Scientist: The target is a SnoaL-like domain-containing protein from Actinomycetes: MNTPADPSELERVWELHTSSEFATLDVDTTMATMTDSPVVLHVPTAMGARGRTAVRDFYRRWFVGRNPQDFTITPLTRTMGHDRIVDEMLVSFTHDIHVPWILPSVAPTGRPVRIAVIAIVSFDGALISSEHIYWDQASVLAQTGLLEPEARRRLPVVTDQRATLTDGPLNHLTDKGN
The starting minibinder is: SKYIEMVQQFFELLRKNPGLSSEEQKKEYKKFIKEFKKKNGDSKKSRRVIKYMDSWFNYVLRQLQ

Computed backbone of the complex, before any changes:
């Protein structure tokens, strides 16, 4: 039976999780922050795992130390809930290796990708029970050149999401000239 | 690991001292980075840890401004 953790402990555990996941590249430490039956879901691509063994295998095979060398996270905002953290961040990389959690079965395109990502992290006590990761997959496909040129021109898809989140144009995708 | 322990100690210092100004937090961060480099040297892993710290510390500063 896990006692509810205070907000500082949730942040400490998430910090341990993300630093071991992205900085030290340590799957064992990453797993030590998680419950006995964790769930990791990359929602736009259905990449991830359910259960401790499957989550460990997912991290080892496809995630920890498996991202492009220039892979960068820029945190933007954090919302603290009762038993969860919601992180809004920018993720950027050059698609110069296979990145299966974002682009499963897609050979490296050589194109830069920069997307807004939302991580919804739920806790059971002080341990992570689930991670649900969201982003705009249409924007990824547009940025990597996987949408046909005519489709890209016709579809209302933003490819500069950093600009959208700061001081870039709004409403520019409506009927050209609005 | 020693790297993660140092990272956690730094952020714990900030969490336990919420009254520090942005200037004082920057001073503590510069001191941490100097000590981290001295203790751990210049390696691929050390550079990844510093990159992680730069991203998350700059986020902390933005929340206090």
């Amino acid at each position: 039976m896990n006692t509810p953790a205070d907000p500082s402990e949730l942040e400490r555990v998430w910090e341990l999780h993300t630093s071991s996941e992205f900085a030290t590249l340590d799957v064992d430490t990453t797993m030590a922050t998680m419950t006995d039956s964790p769930v990791v879901l990359h929602v736009p691509t259905a990449m991830g795992a359910r259960g401790r063994t499957a989550v460990r295998d997912f991290y080892r095979r496809w995630f920890v130390g498996r991202n492009p060398q220039d892979f960068t996270i820029t945190p933007l905002t954090r919302t603290m809930g009762h038993d969860r953290i919601v992180d809004e961040m920018l993720v950027s990389f050059t698609h110069d290796i296979h990145v299966p959690w974002i682009l499963p079965s897609v050979a490296p395109t050589g194109r830069p990708v920069r997307i807004a990502v939302i991580a919804i992290v739920s806790f059971d006590g002080a341990l992570i029970s689930s991670e649900h990761i969201y982003w705009d997959q249409a924007s990824v496909l547009a940025q990597t050149g996987l949408l046909e040129p005519e489709a890209r021109r016709r579809l209302p898809v933003v490819t500069d999401q950093r600009a959208t989140l700061t001081d870039g144009p709004l409403n520019h995708l409506t009927d050209k000239g609005n | 690991s020693k790297y993660i322990e140092m990272v956690q100690q730094f952020f714990e210092l900030l969490r336990k001292n919420p009254g520090l100004s942005s200037e004082e937090q920057k001073k503590e961060y510069k001191k941490f980075i100097k000590e981290f480099k001295k203790k751990n040297g210049d390696s691929k892993k050390s550079r990844r840890v510093i990159k992680y710290m730069d991203s998350w510390f700059n986020y902390v500063l933005r929340q206090l401004q």
How does it sit?

Colleague: Its first helix lies against a helical stretch of the target, around Arg12 to Thr29. Its third helix spans that stretch and the target's strand from Thr72 to Arg78. All structures and outcomes here are computed, so real binding may differ.

Scientist: The binder's Tyr52 hydrogen-bonds to target Thr18 and the Glu15 backbone, and rests against Thr18, Ser19 and Ala23. Is Tyr52→Phe neutral for binding?

Colleague: No, it's predicted to be very detrimental, with no reliable placement on the target. Phenylalanine keeps the ring but lacks the hydroxyl, so those hydrogen bonds probably matter.

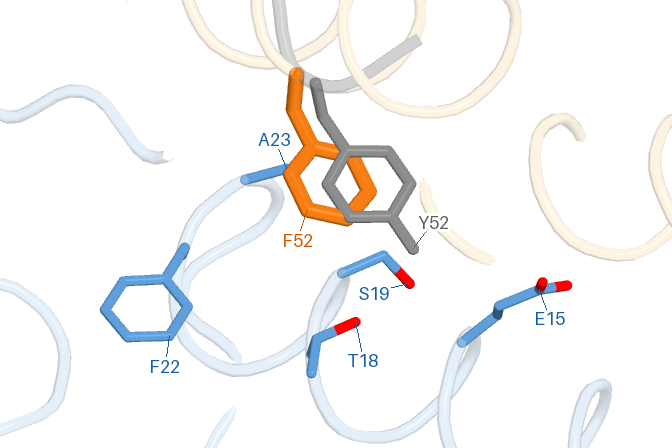
Tyr52→Phe near target Glu15, Thr18, Ser19 and Ala23, with the old side chain gray, the new orange and target residues blue. These views use one predicted model apiece and draw its polar contacts as dashes; the text follows the consensus of the predictions, so the two can differ.

Scientist: Ile4 nestles among target Leu16, Ser20, Thr24 and Thr29. Which way does Ile4→Tyr shift affinity?

Colleague: Downward, by prediction, and the pose becomes uncertain. A long aromatic side chain may not fit where compact isoleucine does.

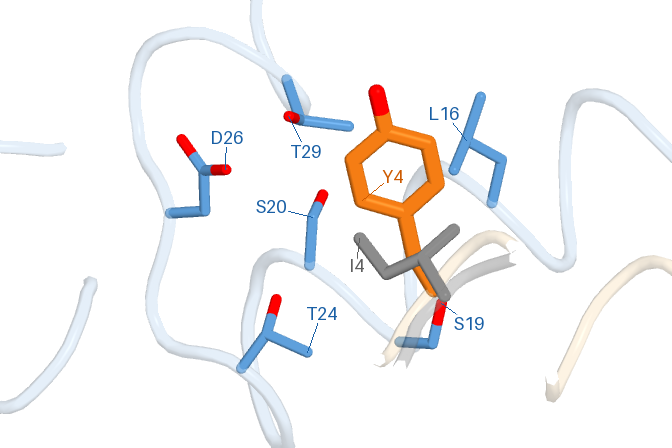
Ile4→Tyr near target Leu16, Ser20, Thr24 and Thr29.

Scientist: Arg15 touches target Arg12 and salt-bridges to Glu15. Arg48 contacts target Leu25 and Ala23, hydrogen-bonding to the latter's backbone, while Ser55 bonds to target Ile73's backbone. Does Arg15→Met + Arg48→Lys + Ser55→Lys help or harm?

Colleague: It's expected to harm binding greatly, leaving no dependable pose. Methionine cannot form the salt bridge, but any of the three could be responsible.

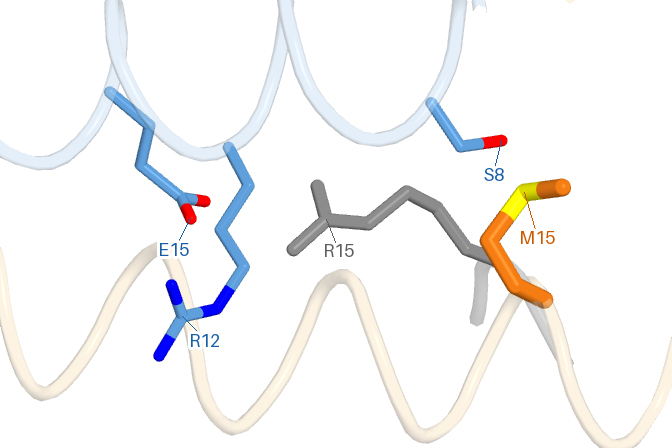
Arg15→Met, overlaid on the earlier pose, near target Arg12 and Glu15.

Scientist: Ser1 grazes target Thr24, Gln8 meets target Leu16, and Val49 meets target Ala23. Is Ser1→Ala + Gln8→Tyr + Val49→Leu neutral?

Colleague: No, it's modelled as detrimental, and the docking is unclear. Two larger side chains might crowd the interface, though neither is tested alone.

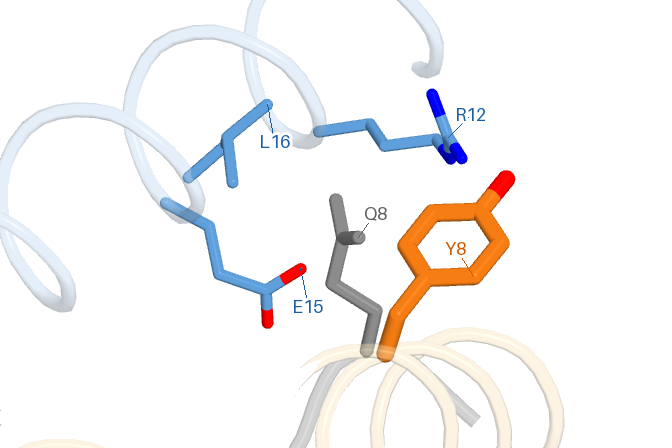
Gln8→Tyr, overlaid on the earlier pose, near target Arg12, Glu15 and Leu16.

Scientist: Gln25 has no lasting target contact, Lys44 brushes target Gln69, and Trp56 leans on target Pro75. Where does Gln25→Ala + Lys44→Pro + Trp56→Phe take affinity?

Colleague: Predicted affinity drops, without a trustworthy pose. Proline could disturb the third helix, or the smaller ring could cover less of the target.

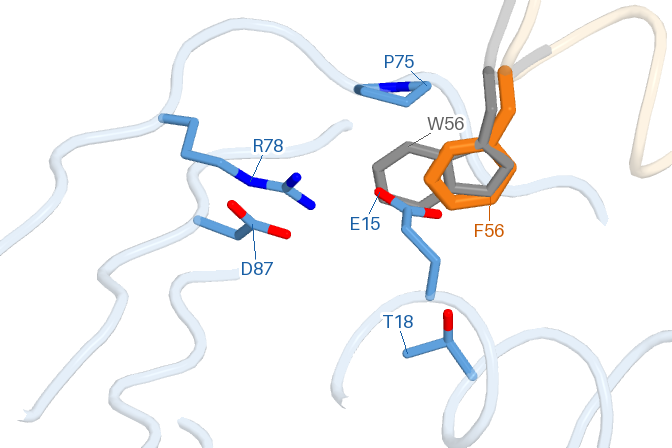
Trp56→Phe near target Pro75 and Arg78.

Scientist: Ile4 and Tyr52 sit as before. Tyr59 lies along target Pro75 to Arg78 and hydrogen-bonds to Arg78's backbone. Does Ile4→His + Tyr52→Ser + Tyr59→Asn help or harm?

Colleague: It harms predicted binding severely, and no clear arrangement emerges. Replacing two rings and an aliphatic side chain with polar groups probably sacrifices packing, though the blame can't be divided.

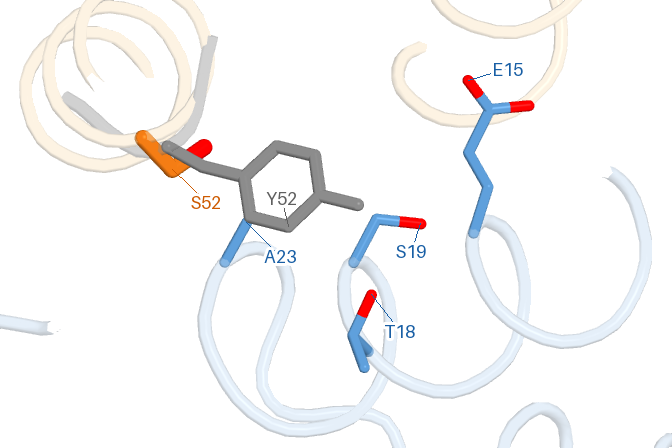
Tyr52→Ser, overlaid on the earlier pose, near target Glu15, Thr18, Ser19 and Ala23.

Scientist: Arg62 hydrogen-bonds to the backbone of target Pro75. Is Arg62→Val neutral?

Colleague: No, it's computed to be detrimental, and the placement is in doubt. Valine's short side chain cannot donate that bond, which may explain the loss.

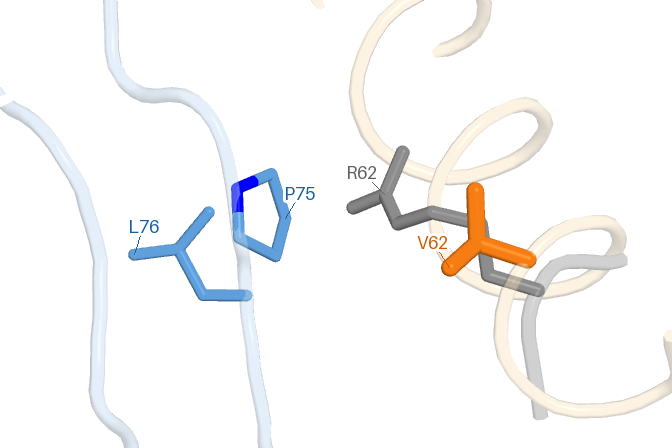
Arg62→Val near target Pro75 and Leu76.

Scientist: Ser55 hydrogen-bonds to target Ile73's backbone. Predict how Ser55→Gln shifts affinity.

Colleague: Upward; affinity likely rises. Gln55 trades that bond for packing against Ile73, and the binder's Gln8 gains a hydrogen bond to target Arg12's backbone. Glutamine's longer reach may fill the gap to the strand better. This becomes the working design.

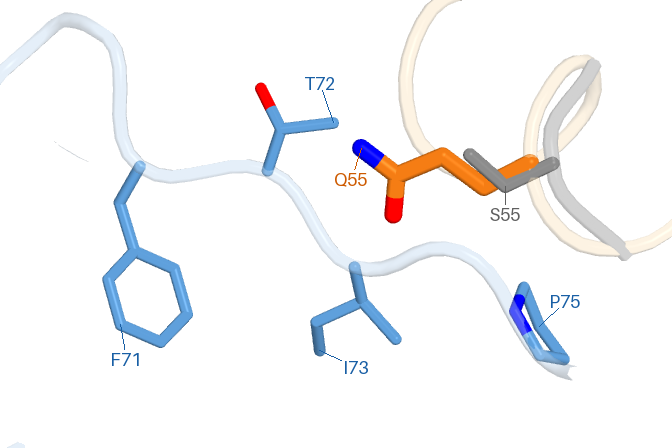
Ser55→Gln near target Thr72, Ile73 and Pro75.

Scientist: Phe11 presses against target Glu15. Does Phe11→Leu help or harm?

Colleague: The prediction is substantial harm, with no settled pose. Leucine is also hydrophobic, so the ring's size or flat face probably counts.

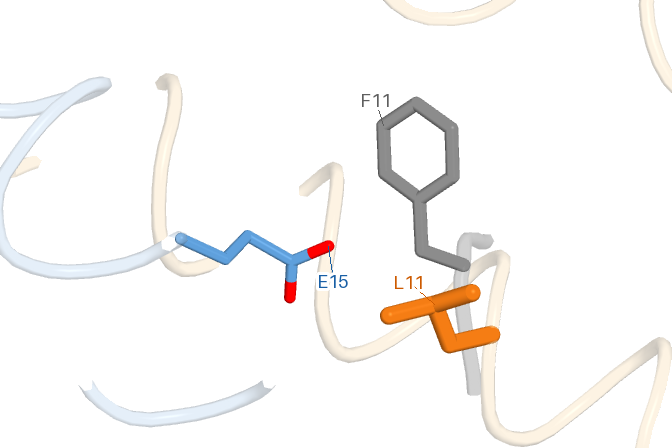
Phe11→Leu, overlaid on the earlier pose, near target Glu15.

Scientist: Tyr52 still bonds to target Glu15 and Thr18 and touches Ser19 and Ala23. Is Tyr52→Asn neutral?

Colleague: No, it's expected to be very detrimental, and the binder can't be placed with confidence. Asparagine can hydrogen-bond, but presumably lacks the necessary reach and packing surface.

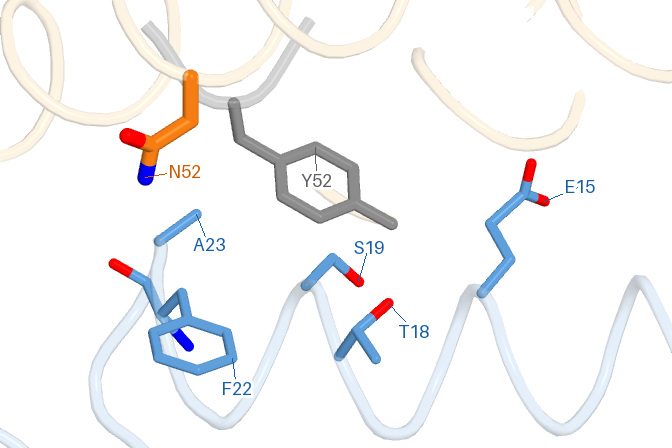
Tyr52→Asn, overlaid on the earlier pose, near target Glu15, Thr18, Ser19 and Ala23.

Scientist: Leu64, in the third helix, makes no steady target contact. Which way does Leu64→Lys move affinity?

Colleague: Upward, in the prediction, so the working design keeps it. Lys64 also stays clear of the target, but the binder's Trp56 now reaches target Arg78. Any effect is presumably indirect.

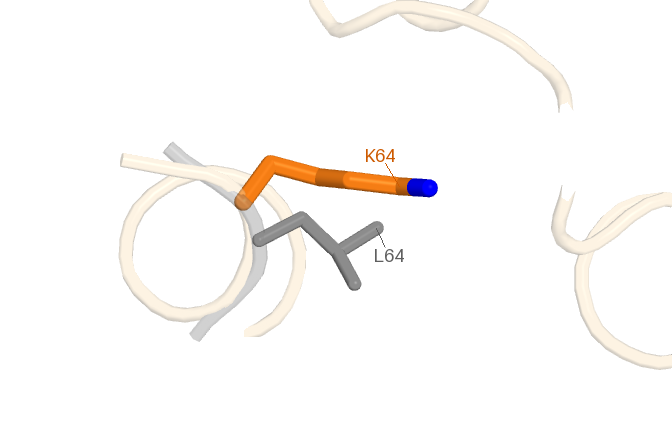
Leu64→Lys, with no target residue close enough to draw.

Scientist: Ser43, in a loop, also lacks a lasting contact. Does Ser43→Asp help or harm?

Colleague: It harms modelled binding. Asp43 doesn't engage the target either. The binder's Lys51 gains a hydrogen bond to target Gln69's backbone, while Trp56 loses target Arg78. A small shift in seating may be responsible.

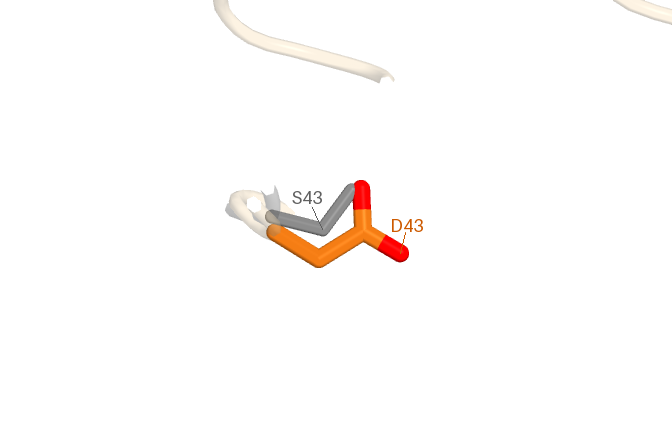
Ser43→Asp, with no target residue close enough to draw.

Scientist: With Gln55 and Lys64 in place, Tyr52 retains its bonds to target Glu15 and Thr18. Is Tyr52→Phe neutral here?

Colleague: No, the predicted loss is large. Phe52 contacts target Thr18, Ser19, Phe22 and Ala23 but makes neither hydrogen bond. Gln55 gains target Thr72 and Thr74, while Gln8, Lys51 and Tyr59 each lose a contact. Ring packing apparently cannot replace the hydroxyl.

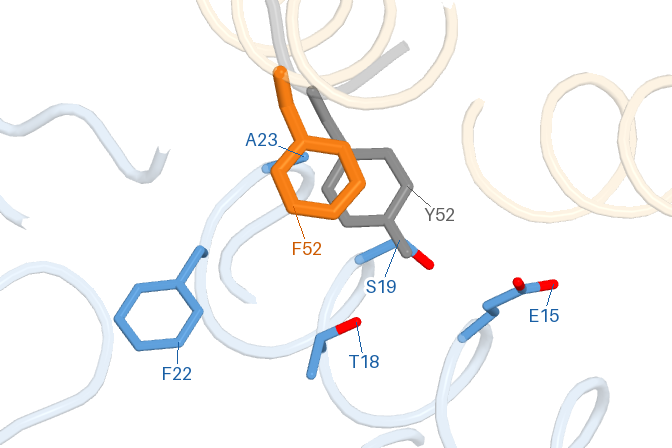
Tyr52→Phe near target Glu15, Thr18, Ser19, Phe22 and Ala23.

Scientist: Gln8 hydrogen-bonds to target Arg12's backbone. Where does Gln8→Glu send affinity?

Colleague: Sharply downward, by prediction, although Glu8 forms a salt bridge with Arg12. Phe11, Tyr52 and Gln55 gain some packing, but Arg48 loses its packing on target Ala23, and Lys51 and Tyr52 lose bonds to the backbones of target Phe71 and Glu15. Glutamate cannot donate a hydrogen bond, and its charge may be unwelcome near target Glu15.

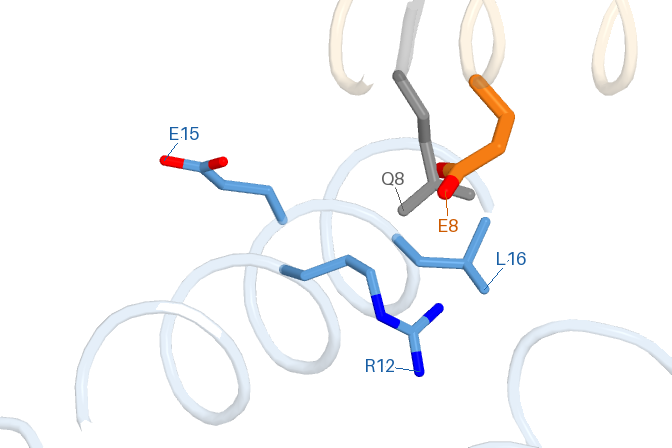
Gln8→Glu near target Arg12, Glu15 and Leu16.

Scientist: Gln9 in the first helix and Pro18 and Asp42 in loops make no consistent target contacts. Does Gln9→Leu + Pro18→Lys + Asp42→Asn help or harm?

Colleague: It's expected to help, and all three join the working design. None engages the target, but the binder's Lys45 now touches target Thr24 and hydrogen-bonds to its backbone. Ile4 gains target Thr29 while losing Leu16 and Ser20, and Gln8 loses its bond to target Arg12. The binder seems to settle differently, with no single mutation identifiable as the cause.

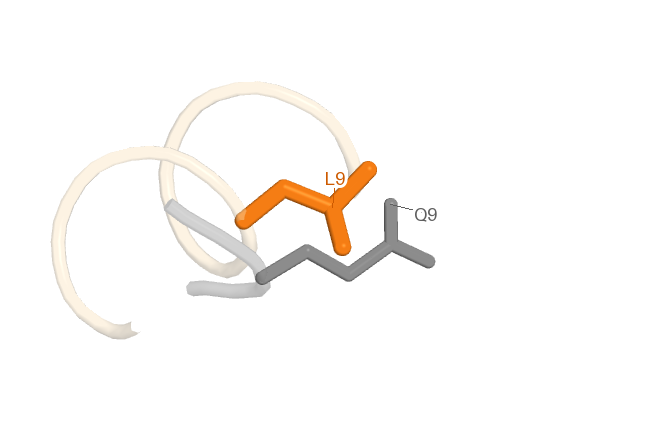
Gln9→Leu, with no target residue close enough to draw.

Scientist: Tyr52 now hydrogen-bonds to target Thr18 and the Ser19 backbone, and touches Ser19, Phe22 and Ala23. Is Tyr52→Phe neutral in this setting?

Colleague: No, it's computed to be strongly detrimental. Phe52 lies against all four residues but makes neither bond, again pointing to the hydroxyl.

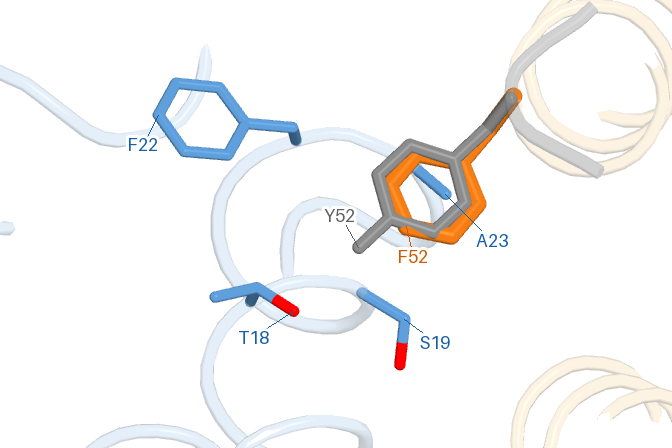
Tyr52→Phe near target Thr18, Ser19, Phe22 and Ala23.

Scientist: Which design is best overall?

Colleague: The one carrying Gln9→Leu + Pro18→Lys + Asp42→Asn + Ser55→Gln + Leu64→Lys. It is predicted to bind far better than the start, with a confidently modelled interface: SKYIEMVQLFFELLRKNKGLSSEEQKKEYKKFIKEFKKKNGNSKKSRRVIKYMDQWFNYVLRQKQ

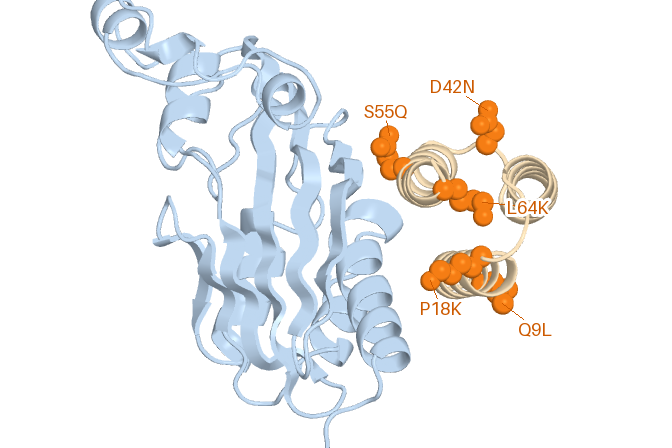
The final complex, with the target pale blue, the binder pale orange and side chains that differ from the start as orange spheres.

Scientist: So what does this target want from a binder?

Colleague: The predictions most clearly favor tyrosine at binder position 52, with a ring against target Ser19, Phe22 and Ala23 and a hydroxyl for Thr18. On the first helix, they prefer isoleucine to tyrosine at 4, neutral glutamine to glutamate at 8, and phenylalanine to leucine at 11. Along the target's strand, they favor glutamine at 55, which ends up touching Thr72 and hydrogen-bonding to Thr74, and arginine at 62 for Pro75's backbone.

The binder's Arg15, Arg48, Val49, Trp56 and Tyr59 also carry the interface, though they change only in groups, so their individual importance is less certain. Positions away from the target can matter in either direction. Avoid removing Tyr52's hydroxyl, shrinking the aromatic contacts, or adding aspartate at 43, and don't assume that a new salt bridge will raise predicted affinity.